# A nanobody against thiosulfate sulfurtransferase

The target was thiosulfate sulfurtransferase from Halalkalibacter wakoensis.

Target sequence: MIGEKDIVIFDVRSPEEYKGEKILAKRGGHIPSAVNLEWNRVLEKEIPIYKPAEEIDLLLKKAGVTRDKRVVVYCHKAMRASHMYVTLRLMGFENLTVYEGSWIEWGNDPHTPVTNPS

Starting nanobody, numbered sequentially along the chain: QVQLVESGGGLAKPGGSLRLSCVATGTIIQVLIMGWYRQAPGKDRELVAEINKYGRIIYADSVKGRFTISRDDAKNAVYLQMSDLKSEDTAVYYCNILMGIELGGRYPPVSYWGQGTRVTVSS

Co-folded model of the target and the binder:
């Protein structure tokens, strides 16, 4: 799945986790080729309700998450990913998967590839 | 807690109509998706129709053109207008809602189910 043109790996953790600045497993960083948008960016800040649909679409498109691709969502332990899965379902995405193992599995396995920009 | 109360089921003849209603009560923050599922004896539960907060609607192929879903957010209610009923529409119909994110997203969105309302279509 990593690097495939019709698949987007979608890391919904904080930018600090994605960049390897905040390390919550044995290794920091992200799955190679993953794009990042923190899960709660689709919510209003003062009262955590969903933003207007057009605004969410722009955020997703800017992150590289589009409906023509298979979207695989992950976070640290799949909780935040489940929130983004619901968001994507609300926005009409159909080809969705949550990687249940998420970063706690991937980052703790010494044999998985990692991108660590830090 | 959230409770769902369905109504409007019953007996209909082929070609007839029924209107199902479902009202959600309790602690309601944001209802993201409201929908109807059905389960016939000996079969798996299947989606009939759903409508989300942005107005997007999905119908099962078997009911397109015959059933219409709508929602009333002021009443936290979802409706299913069933027309041109067929014997294969016989099932228990369940209301489902997906409740929105609360308290900074500490919990995943939660589904709630009604107890079901029986629809029987027979001559």
């Amino acid at each position: 799945m990593i690097g495939e043109k019709d698949i987007v790996i979608f890391d919904v953790r904080s930018p600090e986790e994605y960049k390897g600045e905040k390390i919550l497993a044995k290794r920091g960083g992200h799955i190679p080729s993953a794009v990042n948008l923190e899960w709660n960016r689709v919510l209003e800040k003062e009262i955590p309700i969903y933003k207007p649909a057009e605004e969410i679409d722009l955020l997703l498109k800017k992150a590289g998450v589009t409906r023509d691709k298979r979207v695989v969502v992950y976070c640290h332990k799949a909780m935040r990913a489940s929130h983004m899965y619901v968001t994507l379902r609300l926005m009409g995405f159909e080809n969705l998967t949550v990687y249940e193992g998420s970063w706690i599995e991937w980052g703790n396995d010494p044999h998985t590839p990692v991108t660590n920009p830090s | 807690q959230v409770q769902l109360v369905e109504s409007g089921g019953g007996l209909a003849k082929p070609g007839g109509s029924l209107r199902l209603s479902c009202v959600a009560t309790g602690t309601i923050i944001q209802v993201l998706i409201m929908g109807w599922y059905r389960q016939a004896p000996g079969k798996d539960r299947e989606l009939v129709a759903e409508i989300n907060k942005y107005g997007r609607i999905i119908y099962a192929d078997s009911v397109k053109g015959r059933f219409t879903i709508s929602r009333d957010d002021a009443k936290n209610a979802v409706y299913l207008q069933m027309s041109d009923l067929k014997s294969e529409d016989t099932a228990v119909y369940y209301c489902n809602i997906l409740m929105g994110i609360e308290l900074g997203g500490r919990y995943p969105p939660v589904s709630y189910w009604g107890q079901g309302t029986r629809v029987t279509v027979s001559s």

All structures and outcomes here were predicted rather than measured, and real binding may differ.

## CDR3 and the surface around target His83

The first mutant changed Pro108 to Leu in CDR3, and predicted binding was reduced. The proline had only grazed target Met79, Ser82 and His83. With leucine, the nanobody could not be placed reliably, and such slight original contacts did not explain why. The starting design remained the running best.

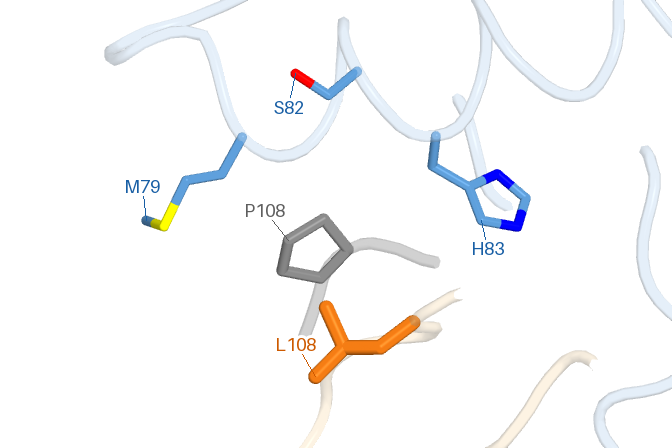
Pro108 to Leu beside target Met79, Ser82 and His83, with the old side chain gray, the new one orange and target residues blue. These views use one predicted model apiece and draw its polar contacts as dashes; the text goes by what most predictions agree on, which may be fewer bonds.

Ile101 to Arg, combined with Gly104 to Glu, ranked worse. Ile101 had rested against target Leu43, Tyr50 and His83, while Gly104 brushed target Trp39. No dependable structure emerged. Two new charges may have suited this largely nonpolar patch poorly, but neither was tested alone.

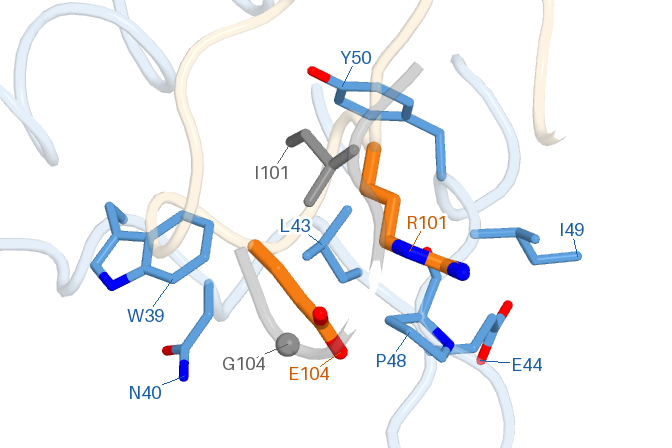
Ile101 to Arg and Gly104 to Glu, overlaid on the earlier pose near target Trp39, Leu43 and Tyr50.

With Arg56 to Lys in CDR2 and Ile101 to Leu in CDR3, predicted affinity was much lower. Arg56 had lain against target Met91 and Gly92, near the like charge of target Arg67. Lysine kept that charge, and leucine kept position 101 hydrophobic, yet the binding mode became uncertain. Side-chain shape may have mattered at either site.

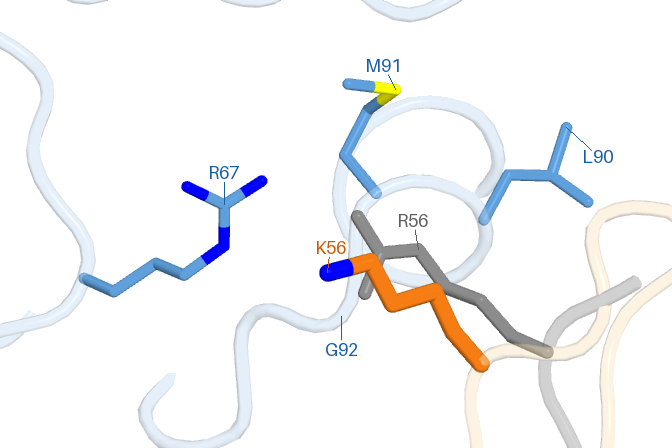
Arg56 to Lys near target Arg67, Met91 and Gly92.

The Gly105 to Leu mutant was predicted to bind more weakly. The glycine's backbone had formed a hydrogen bond with target His83, and the mutant had no reliable placement. Glycine permits backbone angles that leucine disfavors, so the loop may have lost a useful shape.

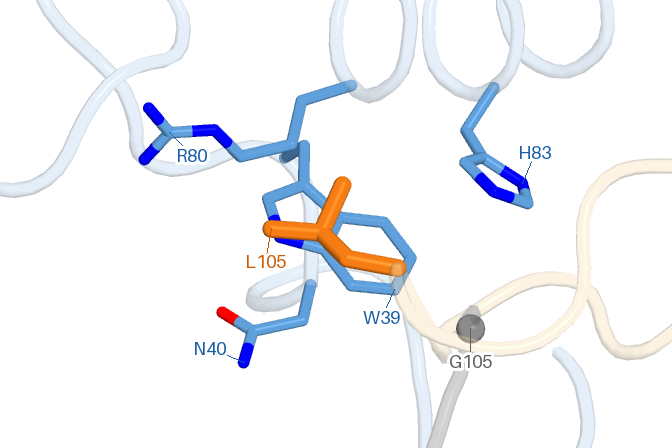
Gly105 to Leu, overlaid on the earlier pose near target Trp39, Arg80 and His83.

## The loops around target Tyr50, Val86 and Leu90

Changing Leu32 to Met in CDR1 and Pro109 to Ser in CDR3 greatly reduced predicted binding. Leu32 had sat against target Tyr50 and Leu90, and Pro109 against target Val86. The new contacts could not be established. A more flexible side chain at one site or a small polar one at the other could have loosened this nonpolar packing.

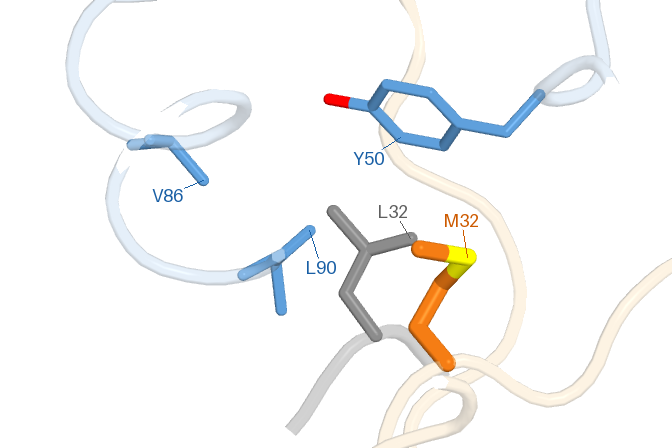
Leu32 to Met beside target Tyr50, Val86 and Leu90.

Tyr54 to Trp in CDR2, together with Tyr107 to Leu in CDR3, ranked far worse. Tyr54 had hydrogen-bonded to the backbone of target Lys51 while nestling among target Pro52, Ala53, Leu90 and Met91. Tyr107 had bonded through its own backbone to target His83. No trustworthy pose remained. Loss of the Tyr54 hydroxyl was a plausible cause, though it was not isolated.

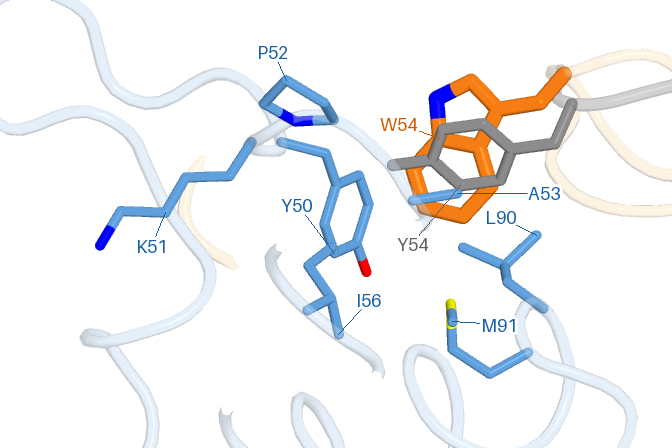
Tyr54 to Trp among target Lys51, Pro52, Ala53 and Met91.

Predicted affinity for the pairing of Leu32 to Ile and Ile101 to Leu was much lower. Both original residues had touched target Tyr50, and the mutant's position was uncertain. These changes only moved a branch point in each side chain, suggesting that hydrophobicity alone was insufficient at one or both sites.

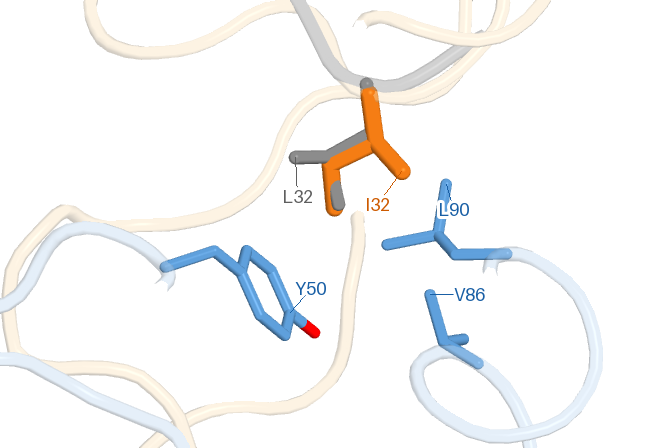
Leu32 to Ile, overlaid on the earlier pose beside target Tyr50, Val86 and Leu90.

When Gln30 was changed to Ser in CDR1, the modelled interface deteriorated. Glutamine had leaned on target Ile49. Serine was perhaps too short to reach it, though there was no reliable structure to confirm this.

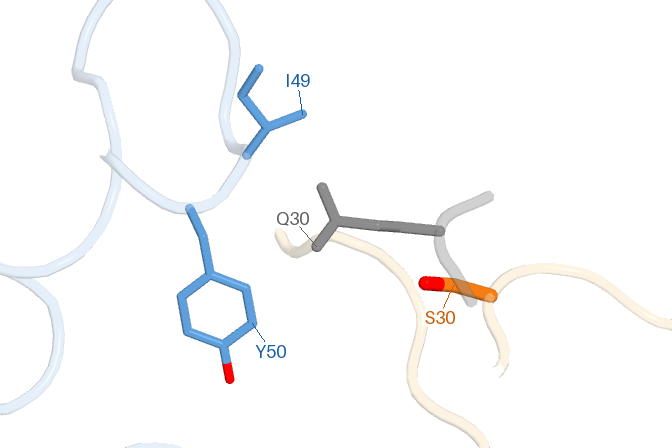
Gln30 to Ser near target Ile49 and Tyr50.

Ile33 to Tyr, also in CDR1, reduced predicted binding. Isoleucine had made an aliphatic contact with target Leu90, whereas the mutant found no convincing pose. A longer, rigid ring may have fitted that space poorly.

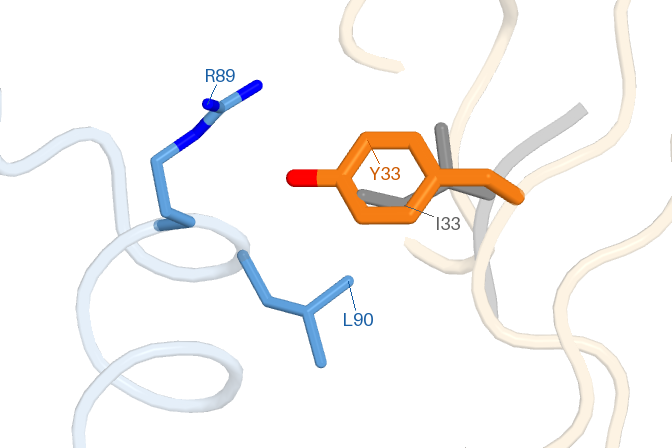
Ile33 to Tyr beside target Arg89 and Leu90.

A mutant carrying Pro108 to Arg and Pro109 to Leu ranked worse. Pro108 had skimmed the target around Met79, and Pro109 had met target Val86. Their replacements could not be located with confidence. Removing both prolines may have loosened CDR3, although the added charge or bulk could also have contributed.

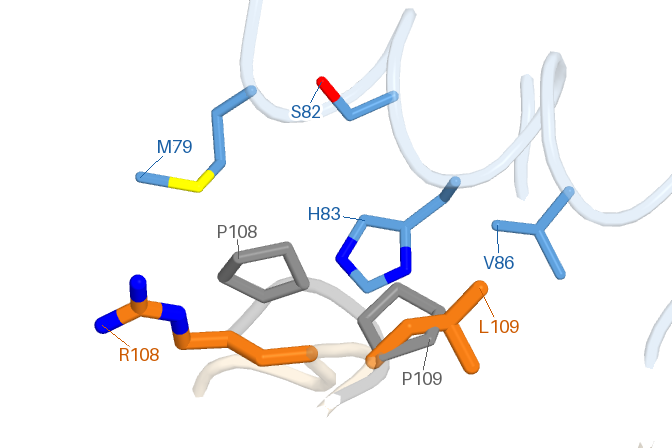
Pro108 to Arg and Pro109 to Leu, overlaid on the earlier pose near target Met79, His83 and Val86.

With Glu50 to Leu in CDR2 and Pro108 to Ala, the nanobody was predicted to bind much more weakly. Its Glu50 had formed a salt bridge with target Arg89, which leucine cannot make. That loss may have mattered, but the pose was uncertain and the proline had changed too.

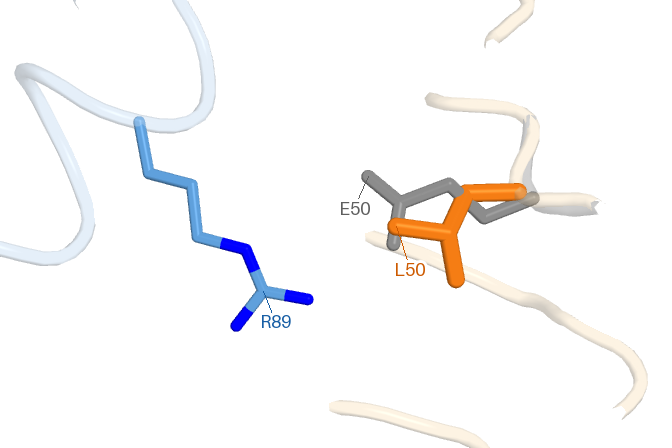
Glu50 to Leu, overlaid on the earlier pose beside target Arg89.

Pro108 to Tyr lowered predicted affinity. A large aromatic ring replaced a residue that had only faint contact with target Met79, Ser82 and His83. Without a dependable pose, the cause remained unclear.

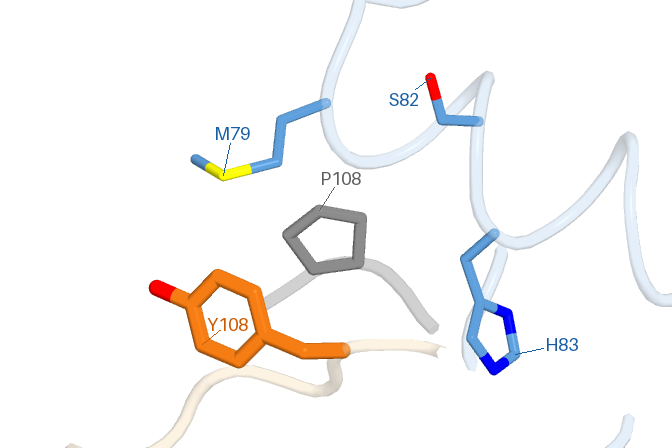
Pro108 to Tyr near target Met79, Ser82 and His83.

Tyr54 to Trp, this time with Leu98 to Phe in CDR3, ranked far worse. Leu98 had scarcely reached target Val86, and the mutant's contacts were indeterminate. A second poor result with Trp54 was consistent with a need for tyrosine's bond to the target Lys51 backbone, without proving it. The starting design was still the running best.

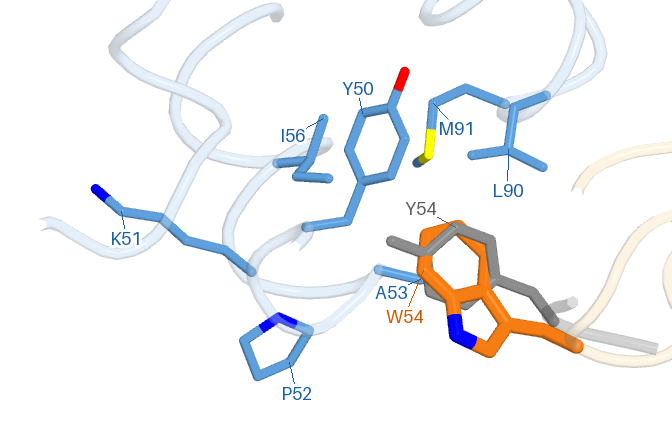
Tyr54 to Trp beside target Lys51, Ala53, Leu90 and Met91.

Lys53 to Leu in CDR2, combined with Gly100 to Phe in CDR3, improved predicted binding. Lys53 had only brushed target Tyr50, and Gly100 had lacked any steady contact. Leu53 now rested on target Tyr50 and Leu90, while Phe100 met target Tyr50 and His83. The pose shifted, Gln30 gained a hydrogen bond to the target Tyr50 backbone, and Tyr107 reached target Pro48. Covering more nonpolar surface probably helped, although neither change could be credited alone. Both were carried forward in the new running best.

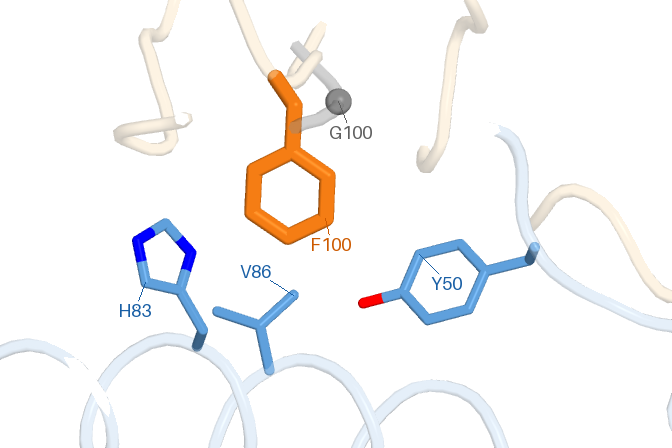
Gly100 to Phe beside target Tyr50, His83 and Val86.

## CDR3 beside target Met79

Pro108 to Tyr, made on this new background, ranked better and joined the running best. In the shifted pose the proline had no steady contact, whereas tyrosine lay against target Met79. Arg106 also gained contact with that methionine, and Tyr107 with target Trp39. Aromatic rings pair well with methionine's polarizable side chain. Since the same change had ranked worse earlier, its benefit probably depended on the new pose.

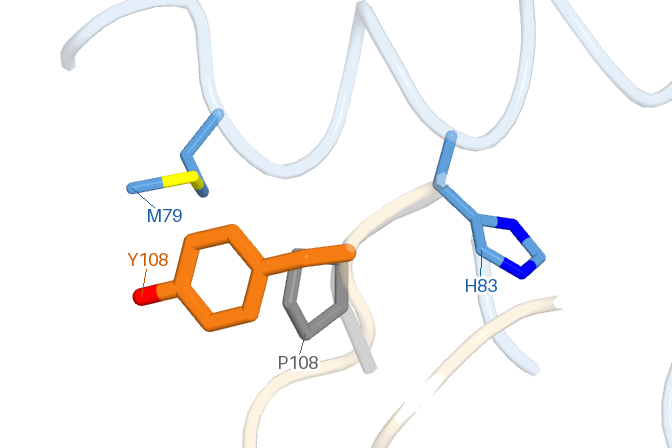
Pro108 to Tyr beside target Met79 and His83.

## CDR2 and the patch between target Tyr50 and Met91

Leu53 to Trp sharply reduced predicted binding. Leucine had fitted against target Tyr50 and Leu90, but with tryptophan the nanobody had no reliable placement. The indole was probably too large for that space, and Leu53 was retained.

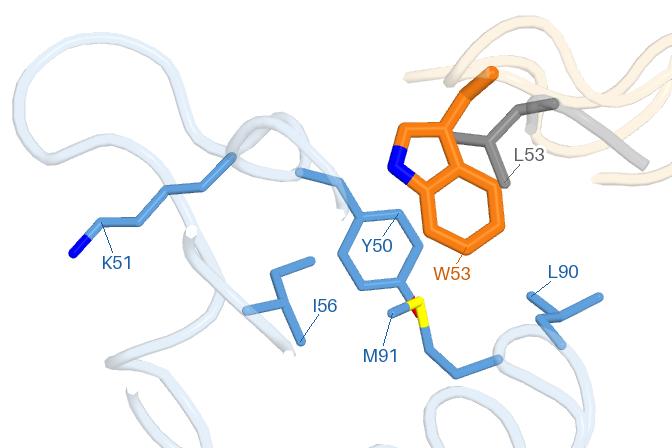
Leu53 to Trp near target Tyr50, Leu90 and Met91.

With Leu32 to Tyr and Tyr54 to Trp, the modelled interface deteriorated greatly. Tyr32 kept leucine's partners, target Tyr50 and Leu90. Trp54 touched target Tyr50, Ala53, Ile56, Leu90 and Met91, but lacked the bond to the target Lys51 backbone and the contact with target Pro52. Elsewhere, Asn52 lost its packing against target Leu90, Arg56 against target Gly92, and Phe100 against target Tyr50. The added bulk may have displaced these neighbors, and neither change was kept.

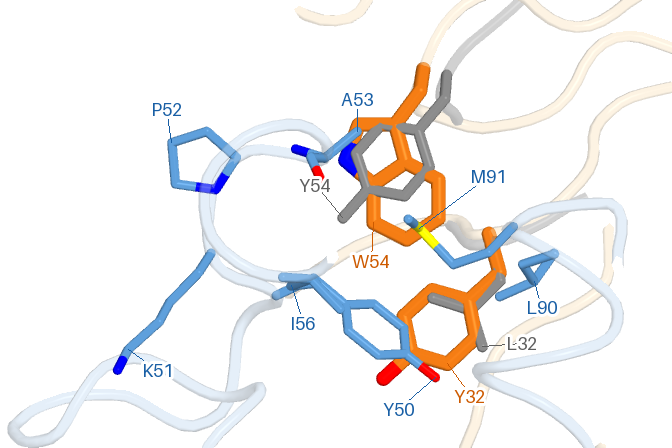
Tyr54 to Trp and Leu32 to Tyr among target Tyr50, Lys51, Leu90 and Met91.

Tyr54 to Leu with Phe100 to Trp gave much lower predicted affinity. Leu54 still met target Ala53 and Met91, but lost target Pro52 and the backbone hydrogen bond. Trp100 stayed against target His83 and Val86 and formed hydrogen bonds to target Tyr50 and His83. However, the packing between position 100 and target Tyr50 was gone, as was that between Tyr107 and target Pro48. The new bonds apparently did not offset these losses, and the running best stood.

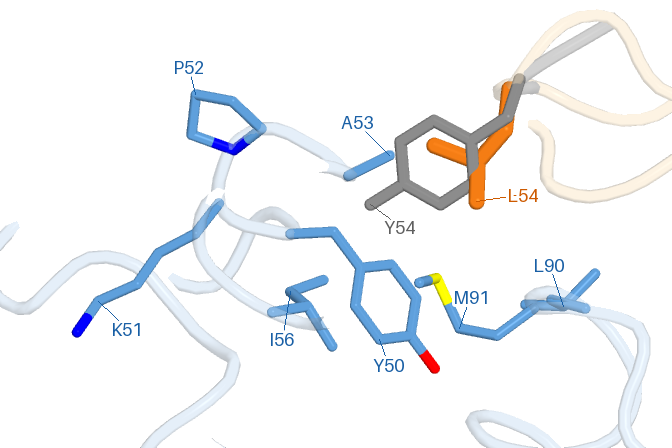
Tyr54 to Leu beside target Lys51, Pro52, Ala53 and Met91.

## The interface as a whole

The best design carried Lys53 to Leu, Gly100 to Phe and Pro108 to Tyr. It ranked far better than the start, and its interface was predicted with moderate confidence.

Final sequence: QVQLVESGGGLAKPGGSLRLSCVATGTIIQVLIMGWYRQAPGKDRELVAEINLYGRIIYADSVKGRFTISRDDAKNAVYLQMSDLKSEDTAVYYCNILMFIELGGRYYPVSYWGQGTRVTVSS

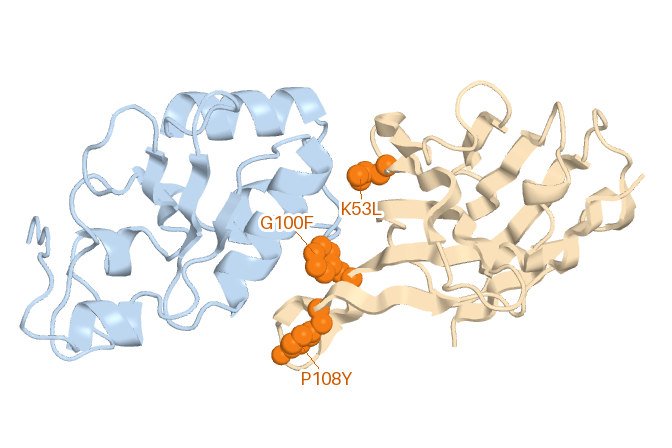
The final complex, with the target pale blue, the binder pale orange and the side chains that differ from the start as orange spheres.

The predictions favored nonpolar coverage of target Tyr50 and Leu90, supplied by medium-sized aliphatic side chains at binder positions 32, 33 and 53 and by a phenyl ring at 100, which also reached target His83 and Val86. Around this core, binder Gln30, Asn52 and Tyr54 offered hydrogen bonds to the target backbone, and Arg56 formed a salt bridge with target Glu94. Binder Tyr107 covered target Trp39 and Pro48, while tyrosine at 108, against target Met79, was favored only once Leu53 and Phe100 were present.

The predictions disfavored large rings at binder positions 33 and 53, serine at 30 and leucine at 105. Every mutant that replaced Leu32, Tyr54, Ile101 or Pro109 also ranked worse, though always alongside another change. On this evidence, they favored keeping the backbone hydrogen bonds and filling unused nonpolar surface, while avoiding extra bulk where a side chain already fitted.